# Tuning an antibody Fv against a Bacillus haynesii Imm6 protein

The target is an Imm6 family immunity protein from Bacillus haynesii, or possibly one domain of it. The site spans several helices and adjoining loops, mixing aromatic and small nonpolar side chains with many acidic ones.

Target sequence: MDNIFLDNLKDEVKVGFVLTVAERVFSVISKDDERYPEGREALNKSWLWVESYAVTGDDLYELIDDNADFTGISEFAEEEEDLNIARLWSLLVDAVAYTSWEAYKKRKSKIFTTSVRGY

Starting Fv: VH: QVQLVQSGGGVVQPRRSLRLSCAASGFNILIYDMHWVRQAPGKGLEWVAVIQGFEGNKYYADSVKGRFTVSRDNSKNTLYLQMNSLRAEDTSVYYCARAQLRGPETGVPPTLLKTWGQGTLVTVSS VL: QPVLTQPPSASGSPGQRVTISCSGSSSNIGSNNVNWYQQLPGTAPKLLIYSNNKRPSGVPDRFSGSKSGTSASLAISGLQSEDEAVYYCAAGDSSFPYSVVFGGGTKLTVL

Predicted starting complex, target first:
Amino acid sequence: MDNIFLDNLKDEVKVGFVLTVAERVFSVISKDDERYPEGREALNKSWLWVESYAVTGDDLYELIDDNADFTGISEFAEEEEDLNIARLWSLLVDAVAYTSWEAYKKRKSKIFTTSVRGY
Amino acid sequence: QVQLVQSGGGVVQPRRSLRLSCAASGFNILIYDMHWVRQAPGKGLEWVAVIQGFEGNKYYADSVKGRFTVSRDNSKNTLYLQMNSLRAEDTSVYYCARAQLRGPETGVPPTLLKTWGQGTLVTVSS
Amino acid sequence: QPVLTQPPSASGSPGQRVTISCSGSSSNIGSNNVNWYQQLPGTAPKLLIYSNNKRPSGVPDRFSGSKSGTSASLAISGLQSEDEAVYYCAAGDSSFPYSVVFGGGTKLTVL
Repeated sequence: MDNIFLDNLKDEVKVGFVLTVAERVFSVISKDDERYPEGREALNKSWLWVESYAVTGDDLYELIDDNADFTGISEFAEEEEDLNIARLWSLLVDAVAYTSWEAYKKRKSKIFTTSVRGY
Repeated sequence: QVQLVQSGGGVVQPRRSLRLSCAASGFNILIYDMHWVRQAPGKGLEWVAVIQGFEGNKYYADSVKGRFTVSRDNSKNTLYLQMNSLRAEDTSVYYCARAQLRGPETGVPPTLLKTWGQGTLVTVSS
Repeated sequence: QPVLTQPPSASGSPGQRVTISCSGSSSNIGSNNVNWYQQLPGTAPKLLIYSNNKRPSGVPDRFSGSKSGTSASLAISGLQSEDEAVYYCAAGDSSFPYSVVFGGGTKLTVL
């Protein structure tokens, strides 16, 4: 992927592209896997941000790595013994983390613009 | 499976330079804060530097500011420490470490170093 | 750079309980979570305790941590010969929030 091309797109479009790739990766994970619901929720909330901004970066971060408790989808990648499956979980973590960071940047930009314009 | 594999150490004369490498696997180095910590022979752990996930802001201990540069190559998933103007007191085992993922809204960097590399010895002697 | 204060050594016999203290200031231990690392001879440090008193997966429950004010403590019950290592406390510092402040390390000897 040409980074220059991606740099010229809106943040939401870049995230949508990343999430489309993540959906392909996640489709390899069995729906019978006990971890599947958590991965599915992480992707669904990431798409919710793309569609309507209805989640925050912190909401998404907590799905990856619940700060104090070592829970979240990052632990699935770290604990998985099959390296191919671990890589799939790691790519999912990357996609959700990117969305979380873009959500944070979007919120910070909106707050700064409001403050600068004077209310 | 998260691993950090280090290389690039050795014996070097004072005022010379050396670059350490820390290759990551099992995670994307772009998204985590990555640290360097060193340990002089027979001594305790000393924090050296960090490069923040995503933004790439860099911070250094006072003892190495202006001489050391932390960097990363995302295409190789590798962290680097460029050490210039080396001194005898820089003799240490250097560890790279991955911090816990930083929450984007808090702004407070996590200080929990969950995963460590195996260490690389740098000896500065004439 | 501030340093957390630990006793340089500690010892105990197999089966006994040992505690290792860690003293800091209001800007580090007083305002931040404390983590503990175990360093076995010839190896890299390994996370032992995080968020003052929590154990990662794989760390036995005979290791426990606590924090009060500007001090923290690591307790090891049921001491075993493989516990012989150097133990480091660590915390962030609100005056320099990008860094990690380590204790000087405590060498535990199992008699």

Numbering runs sequentially along each chain rather than following an antibody scheme. All structures and binding changes here are computed predictions, not measurements. Each candidate is built on the best design so far, the incumbent, and compared with it.

## 1. Light Y50D

Light Y50D is predicted to impair binding. It trades a framework aromatic for a short acid, which could be unwelcome near an acidic target. That is only a guess, since neither this candidate nor the starting Fv can be placed reliably on the target.

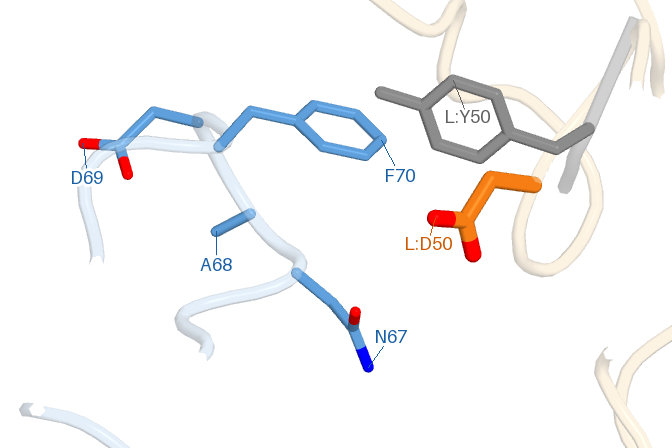
Light Y50D beside target N67, A68, D69 and F70, with the old side chain gray, the new one orange and target residues blue. These views use one predicted model apiece and draw its polar contacts as dashes; the description keeps to bonds found in a majority of the models.

## 2. Heavy F54D, E55L and K114F

Together, heavy F54D and E55L in CDR-H2 and K114F in CDR-H3 are predicted to impair binding. CDR-H2 effectively swaps the order of a hydrophobic residue and an acid, while CDR-H3 loses a positive charge. With no dependable pose before or after, contacts cannot explain the result.

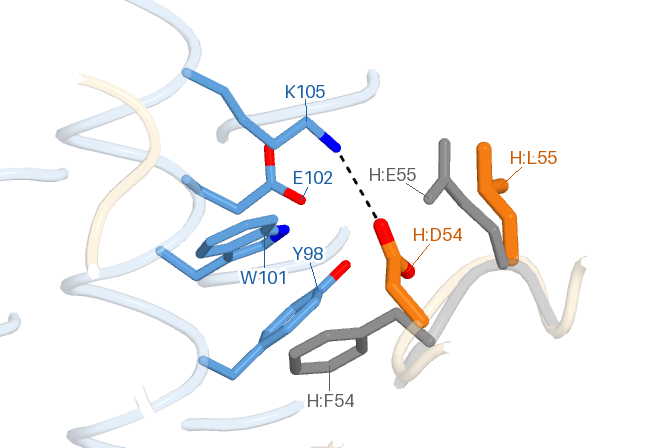
Heavy F54D and E55L near target Y98, W101, E102 and K105, with the old binder laid onto the new pose.

## 3. Heavy Y32R, F54M and L112F

This candidate combines heavy Y32R, F54M and L112F, and it is predicted to impair binding. Flexible side chains replace rings in CDR-H1 and CDR-H2, and CDR-H3 gains a ring. The placement remains uncertain, and the effects cannot be separated.

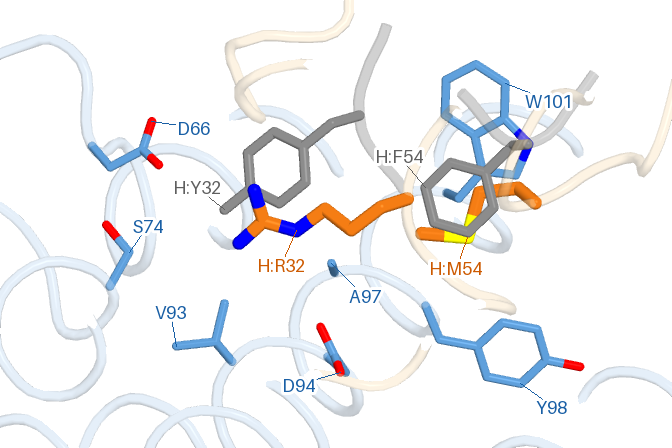
Heavy F54M and Y32R with target D66, S74, V93, D94, A97, Y98 and W101.

## 4. Heavy F54I

On its own, heavy F54I is predicted to impair binding, so the starting Fv remains the incumbent. Isoleucine is still hydrophobic, but branched where phenylalanine is flat. Hydrophobicity alone may therefore be insufficient here, although there is no trustworthy pose to show why.

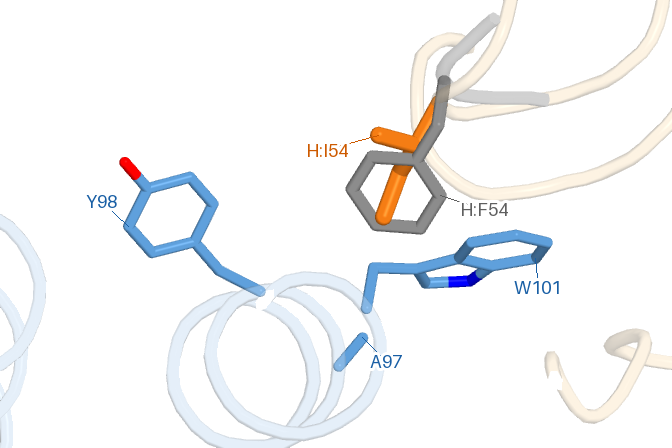
Heavy F54I next to target A97, Y98 and W101.

## 5. Heavy L101F

Heavy L101F, in CDR-H3, is predicted to improve binding and is carried forward. The leucine version had no reliable placement, whereas the Fv now settles into a defined pose. Heavy F101 rests against target Y61, I64 and A97, with a backbone hydrogen bond to Y61. The larger, flatter side chain plausibly fills this nonpolar patch between helices better than leucine does.

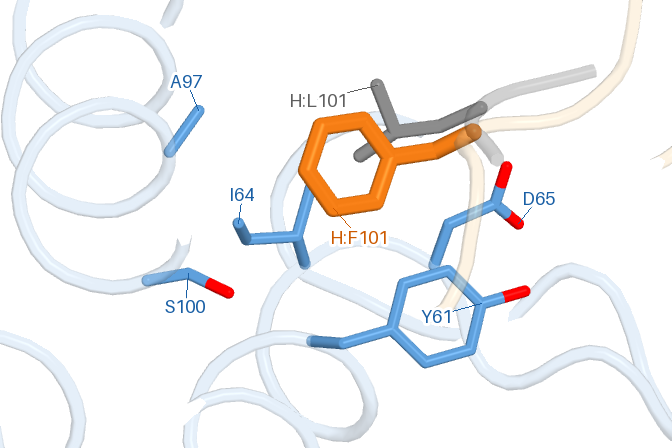
Heavy L101F among target Y61, I64, D65, A97 and S100.

## 6. Heavy Y32F, E55F and L112S

Heavy Y32F, E55F and L112S are predicted to impair binding sharply. In the incumbent, heavy Y32 only grazes target S74 and heavy E55 brushes target W101, while heavy L112 lies against target F70. The candidate loses its defined pose. A small polar serine would cover F70 poorly, but the lost hydroxyl or acid could also matter.

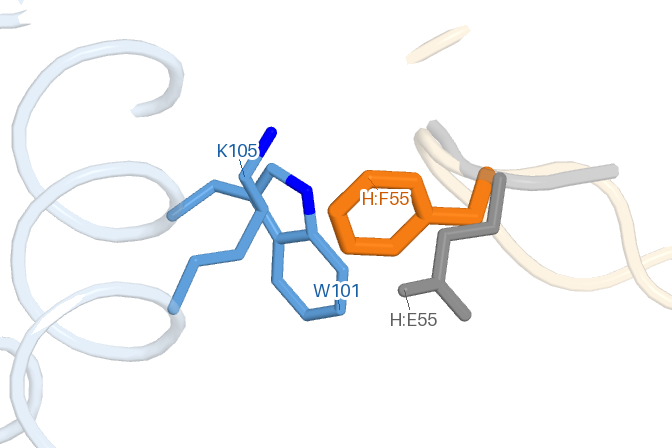
Heavy E55F near target W101 and K105, with the variant laid onto the earlier design's pose.

## 7. Heavy F101L and G103F, light P56F

Combining heavy F101L and G103F with light P56F is predicted to impair binding. The reversion removes the ring from target Y61, I64 and A97. Meanwhile, bulk arrives where heavy G103 skimmed target D58 and Y61, and where light P56 in CDR-L2 met target F70. The pose becomes uncertain, as it was with leucine before, though crowding may contribute too.

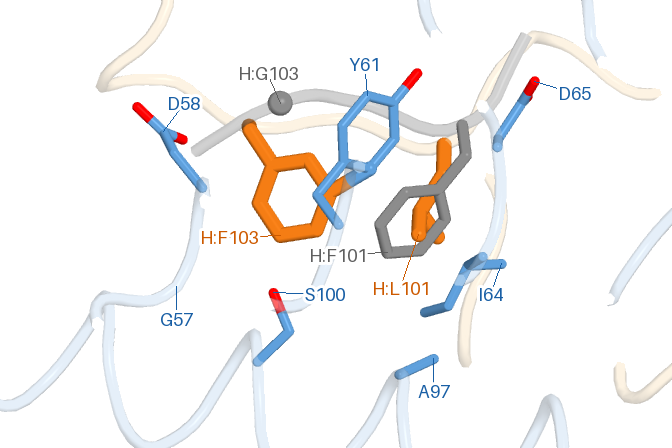
Heavy F101L and G103F with target G57, D58, Y61, I64, D65, A97 and S100.

## 8. Heavy Y32F, F54A and T106R

The set of heavy Y32F, F54A and T106R is predicted to impair binding severely. Heavy F54 had nestled against target A97, Y98 and W101, while heavy Y32 and T106 made only glancing contact with target S74 and D58, respectively. No reliable pose survives. Cutting the F54 side chain down to a methyl is a likely cause, though it is not isolated here.

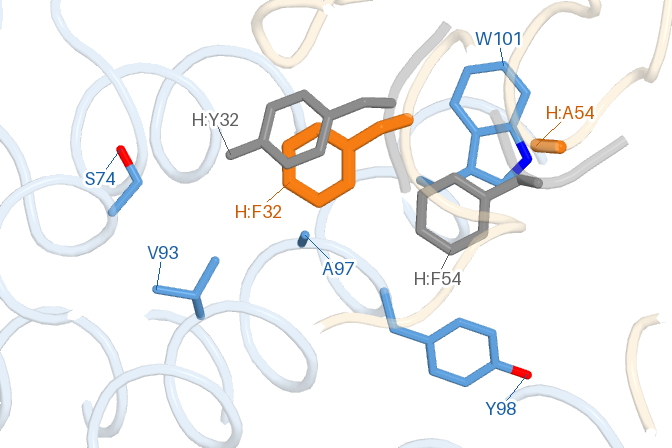
Heavy F54A and Y32F alongside target S74, V93, A97, Y98 and W101.

## 9. Heavy Q100K

Heavy Q100K leaves predicted binding about the same. The CDR-H3 glutamine touched and hydrogen-bonded to target N67, whereas lysine lies along target D65 and F70. Heavy F101 also gains contact with target D65, and heavy P104 with target W101. The added packing may simply offset the lost hydrogen bond, and the substitution is not kept.

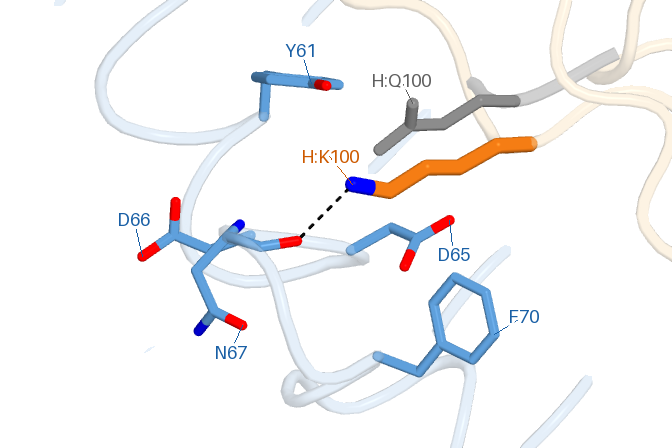
Heavy Q100K amid target Y61, D65, D66, N67 and F70.

## 10. Heavy F54V and F101N, light Y50F

Heavy F54V and F101N plus light Y50F are predicted to impair binding greatly. The heavy chain gives up both rings that met target A97 and its aromatic neighbors. Light Y50, which leaned on target F70 and hydrogen-bonded to the backbone of target A68, loses its hydroxyl. Any of these losses could help explain why the Fv no longer has a clear placement.

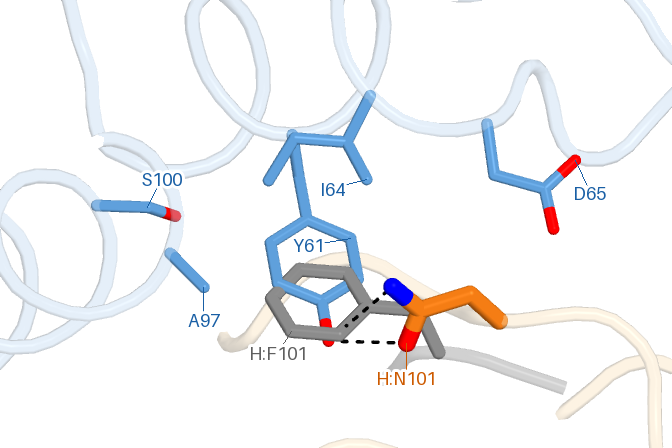
Heavy F101N facing target Y61, I64, D65, A97 and S100.

## 11. Heavy P104F

The CDR-H3 substitution heavy P104F is predicted to improve binding, and it joins L101F in the incumbent. Proline contacted target G57 and Y104. Phenylalanine reaches across target S100, W101 and Y104 and makes a backbone hydrogen bond to target D58, while heavy Q100 loses its packing against target N67.

A broad ring should suit this aromatic stretch of helix. Removing proline also frees a backbone NH and relaxes the loop's geometry, so both side chain and backbone may contribute.

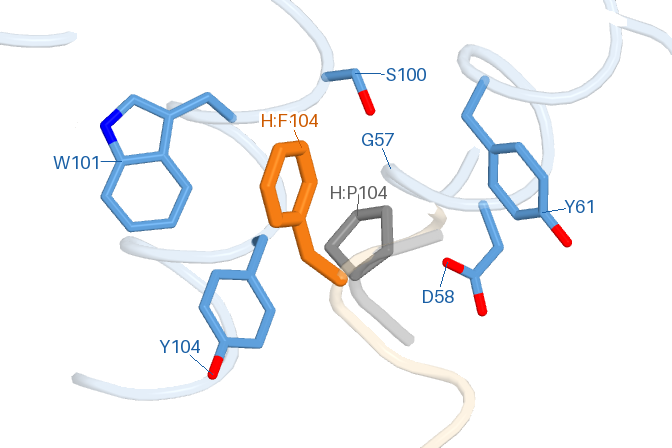
Heavy P104F among target G57, D58, Y61, S100, W101 and Y104.

## 12. Heavy K114I

By itself, heavy K114I is predicted to impair binding drastically. The lysine formed salt bridges with target D65, E75 and E78 and lay against target F70. With isoleucine, the pose is no longer dependable. The new side chain offers nonpolar surface but neither the reach nor the charge, suggesting that pairing with this acidic cluster helps anchor the Fv.

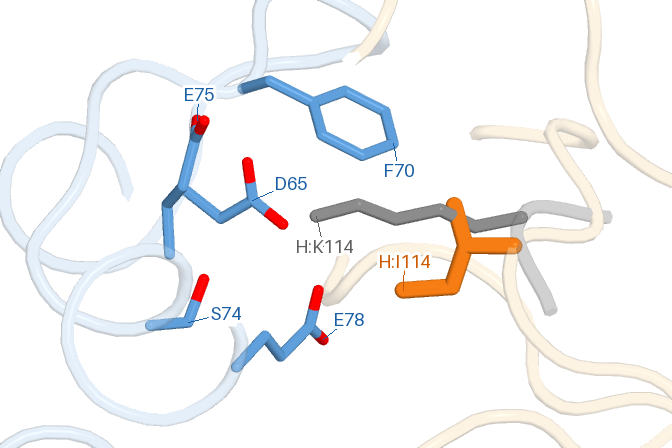
Heavy K114I with target D65, F70, S74, E75 and E78.

## 13. Light Y50K

With light Y50K, predicted binding is essentially unchanged. Tyrosine covered target A68, D69 and F70, hydrogen-bonding to the backbones of A68 and D69 and to the D69 side chain. Lysine instead forms a salt bridge with target D66. Elsewhere, heavy N28 loses its hydrogen bond and packing with target D94, and heavy K114 comes off target F70.

The new charge pair may compensate for those losses, which would also fit the poorer showing of aspartate in candidate 1. The incumbent keeps its tyrosine.

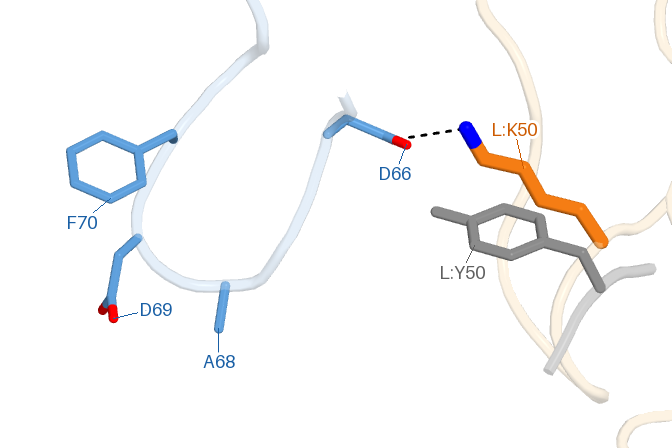
Light Y50K beside target D66, A68, D69 and F70.

## 14. Heavy F101V, T106E and K114Y

Three CDR-H3 substitutions, heavy F101V, T106E and K114Y, are predicted to impair binding by a wide margin. Valine shrinks the side chain facing target Y61, I64 and A97. Glutamate adds negative charge where heavy T106 had a backbone hydrogen bond to target D58, and tyrosine cannot replace the lysine's salt bridges. Each could contribute to the loss of a settled pose.

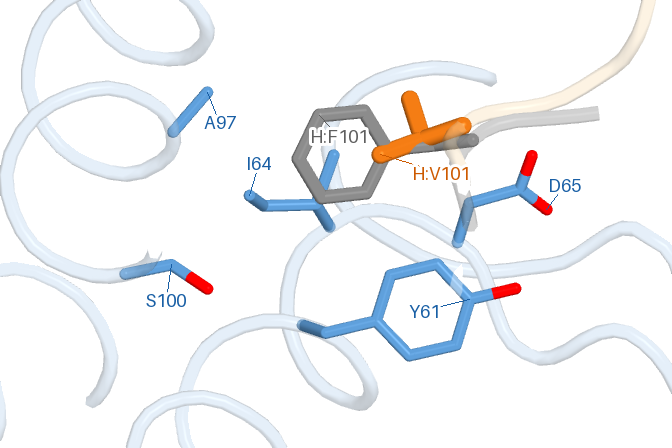
Heavy F101V near target Y61, I64, D65, A97 and S100.

## 15. Heavy F54L

Heavy F54L is predicted to impair binding steeply. Phenylalanine sat against target A97, Y98 and W101, and with leucine the Fv cannot be placed with confidence. Alongside F54I, this suggests that the patch needs a flat aromatic face, which an aliphatic side chain cannot supply.

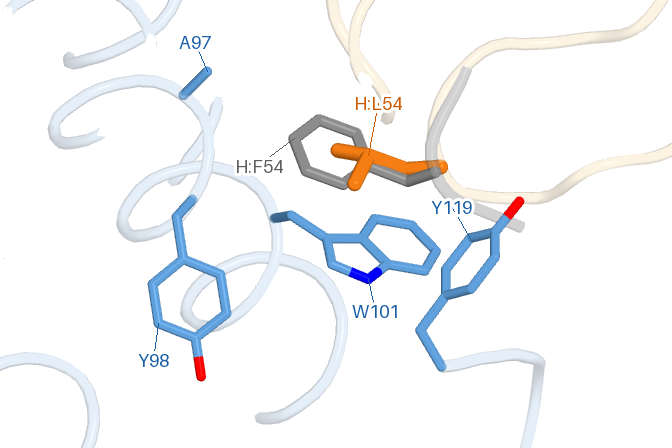
Heavy F54L next to target A97, Y98, W101 and Y119.

## 16. Heavy Q100K and R102T, light P97G

Heavy Q100K and R102T with light P97G are predicted to improve binding greatly, and all three are carried forward. Heavy Q100 had contacted target D65 and A68, hydrogen-bonding to D65, and the lysine now lies against target D65 and N67. Heavy R102 only brushed target Y61, and threonine makes no consistent contact. Neither does light position 97 in CDR-L3, before or after.

The pose also shifts. Heavy L30 meets target W101, heavy I31 gains a backbone hydrogen bond to target Y61, and heavy Y32 hydrogen-bonds to target E78. In exchange, heavy N28, F54 and F101 lose packing against target D94, Y98 and I64, respectively.

Altered loop shape may let CDR-H1 seat better, but the local contacts do not explain so large a gain. Q100K alone was neutral on an earlier incumbent, and no single substitution can take the credit.

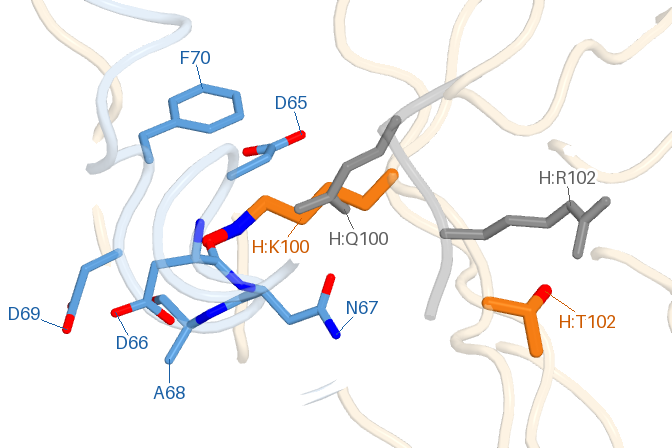
Heavy Q100K and R102T along target D65, D66, N67, A68, D69 and F70.

## 17. Heavy G26V, F54G and F104L

Heavy G26V, F54G and F104L are predicted to impair binding severely, so the incumbent stands. Heavy G26 in CDR-H1 scarcely reached target E78. By contrast, heavy F54 lay against target Y61, A97 and W101, and heavy F104 spanned target G57, D58, S100, W101 and Y104. Removing both rings probably explains why the pose becomes unreliable, although the valine could play a part.

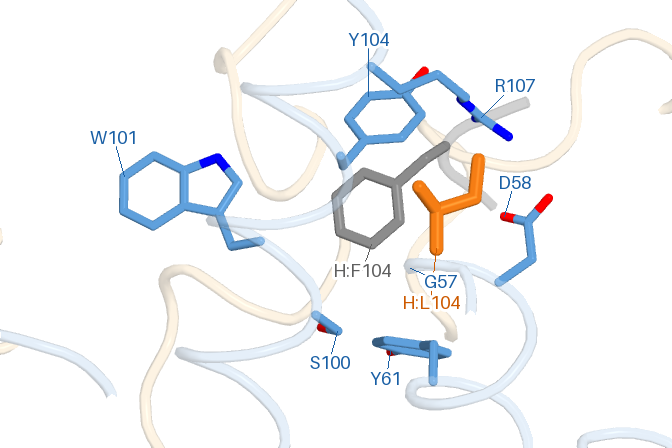
Heavy F104L with target G57, D58, Y61, S100, W101, Y104 and R107.

## What this target wants from a binder

The best design is candidate 16, carrying heavy Q100K, L101F, R102T and P104F plus light P97G. Its interface is confidently modelled, and it is predicted to bind far better than the starting Fv.

Final Fv: VH: QVQLVQSGGGVVQPRRSLRLSCAASGFNILIYDMHWVRQAPGKGLEWVAVIQGFEGNKYYADSVKGRFTVSRDNSKNTLYLQMNSLRAEDTSVYYCARAKFTGFETGVPPTLLKTWGQGTLVTVSS VL: QPVLTQPPSASGSPGQRVTISCSGSSSNIGSNNVNWYQQLPGTAPKLLIYSNNKRPSGVPDRFSGSKSGTSASLAISGLQSEDEAVYYCAAGDSSFGYSVVFGGGTKLTVL

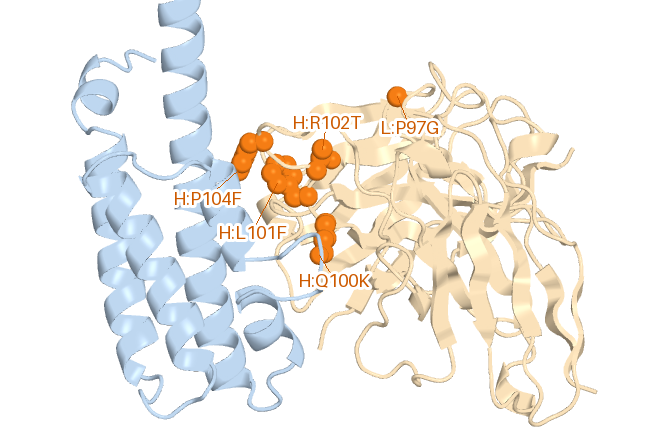
The whole final complex, with the target pale blue, the binder pale orange and side chains that differ from the start as orange spheres.

The predictions favor phenylalanines at heavy 54, 101 and 104, which together cover the helical surface around target Y61, A97, W101 and Y104. Each preference is supported by a single substitution.

Around that core, they favor complementary charge. The evidence is strongest for heavy K114, which pairs with target D65. The final model also pairs heavy R98 with target E78, light K54 with target D69, and heavy E55 and E105 with target K108 and R107, though none of these was tested alone.

Target F70 is surrounded by heavy L112 and K114 and light L47, Y50 and P56, which argues for keeping nonpolar surface there. Light 50 accepts tyrosine or lysine about equally.

The changes to avoid, according to the predictions, are an acid at light 50, loss of the positive charge at heavy 114, and nonaromatic replacements for the core phenylalanines, even one as mild as leucine.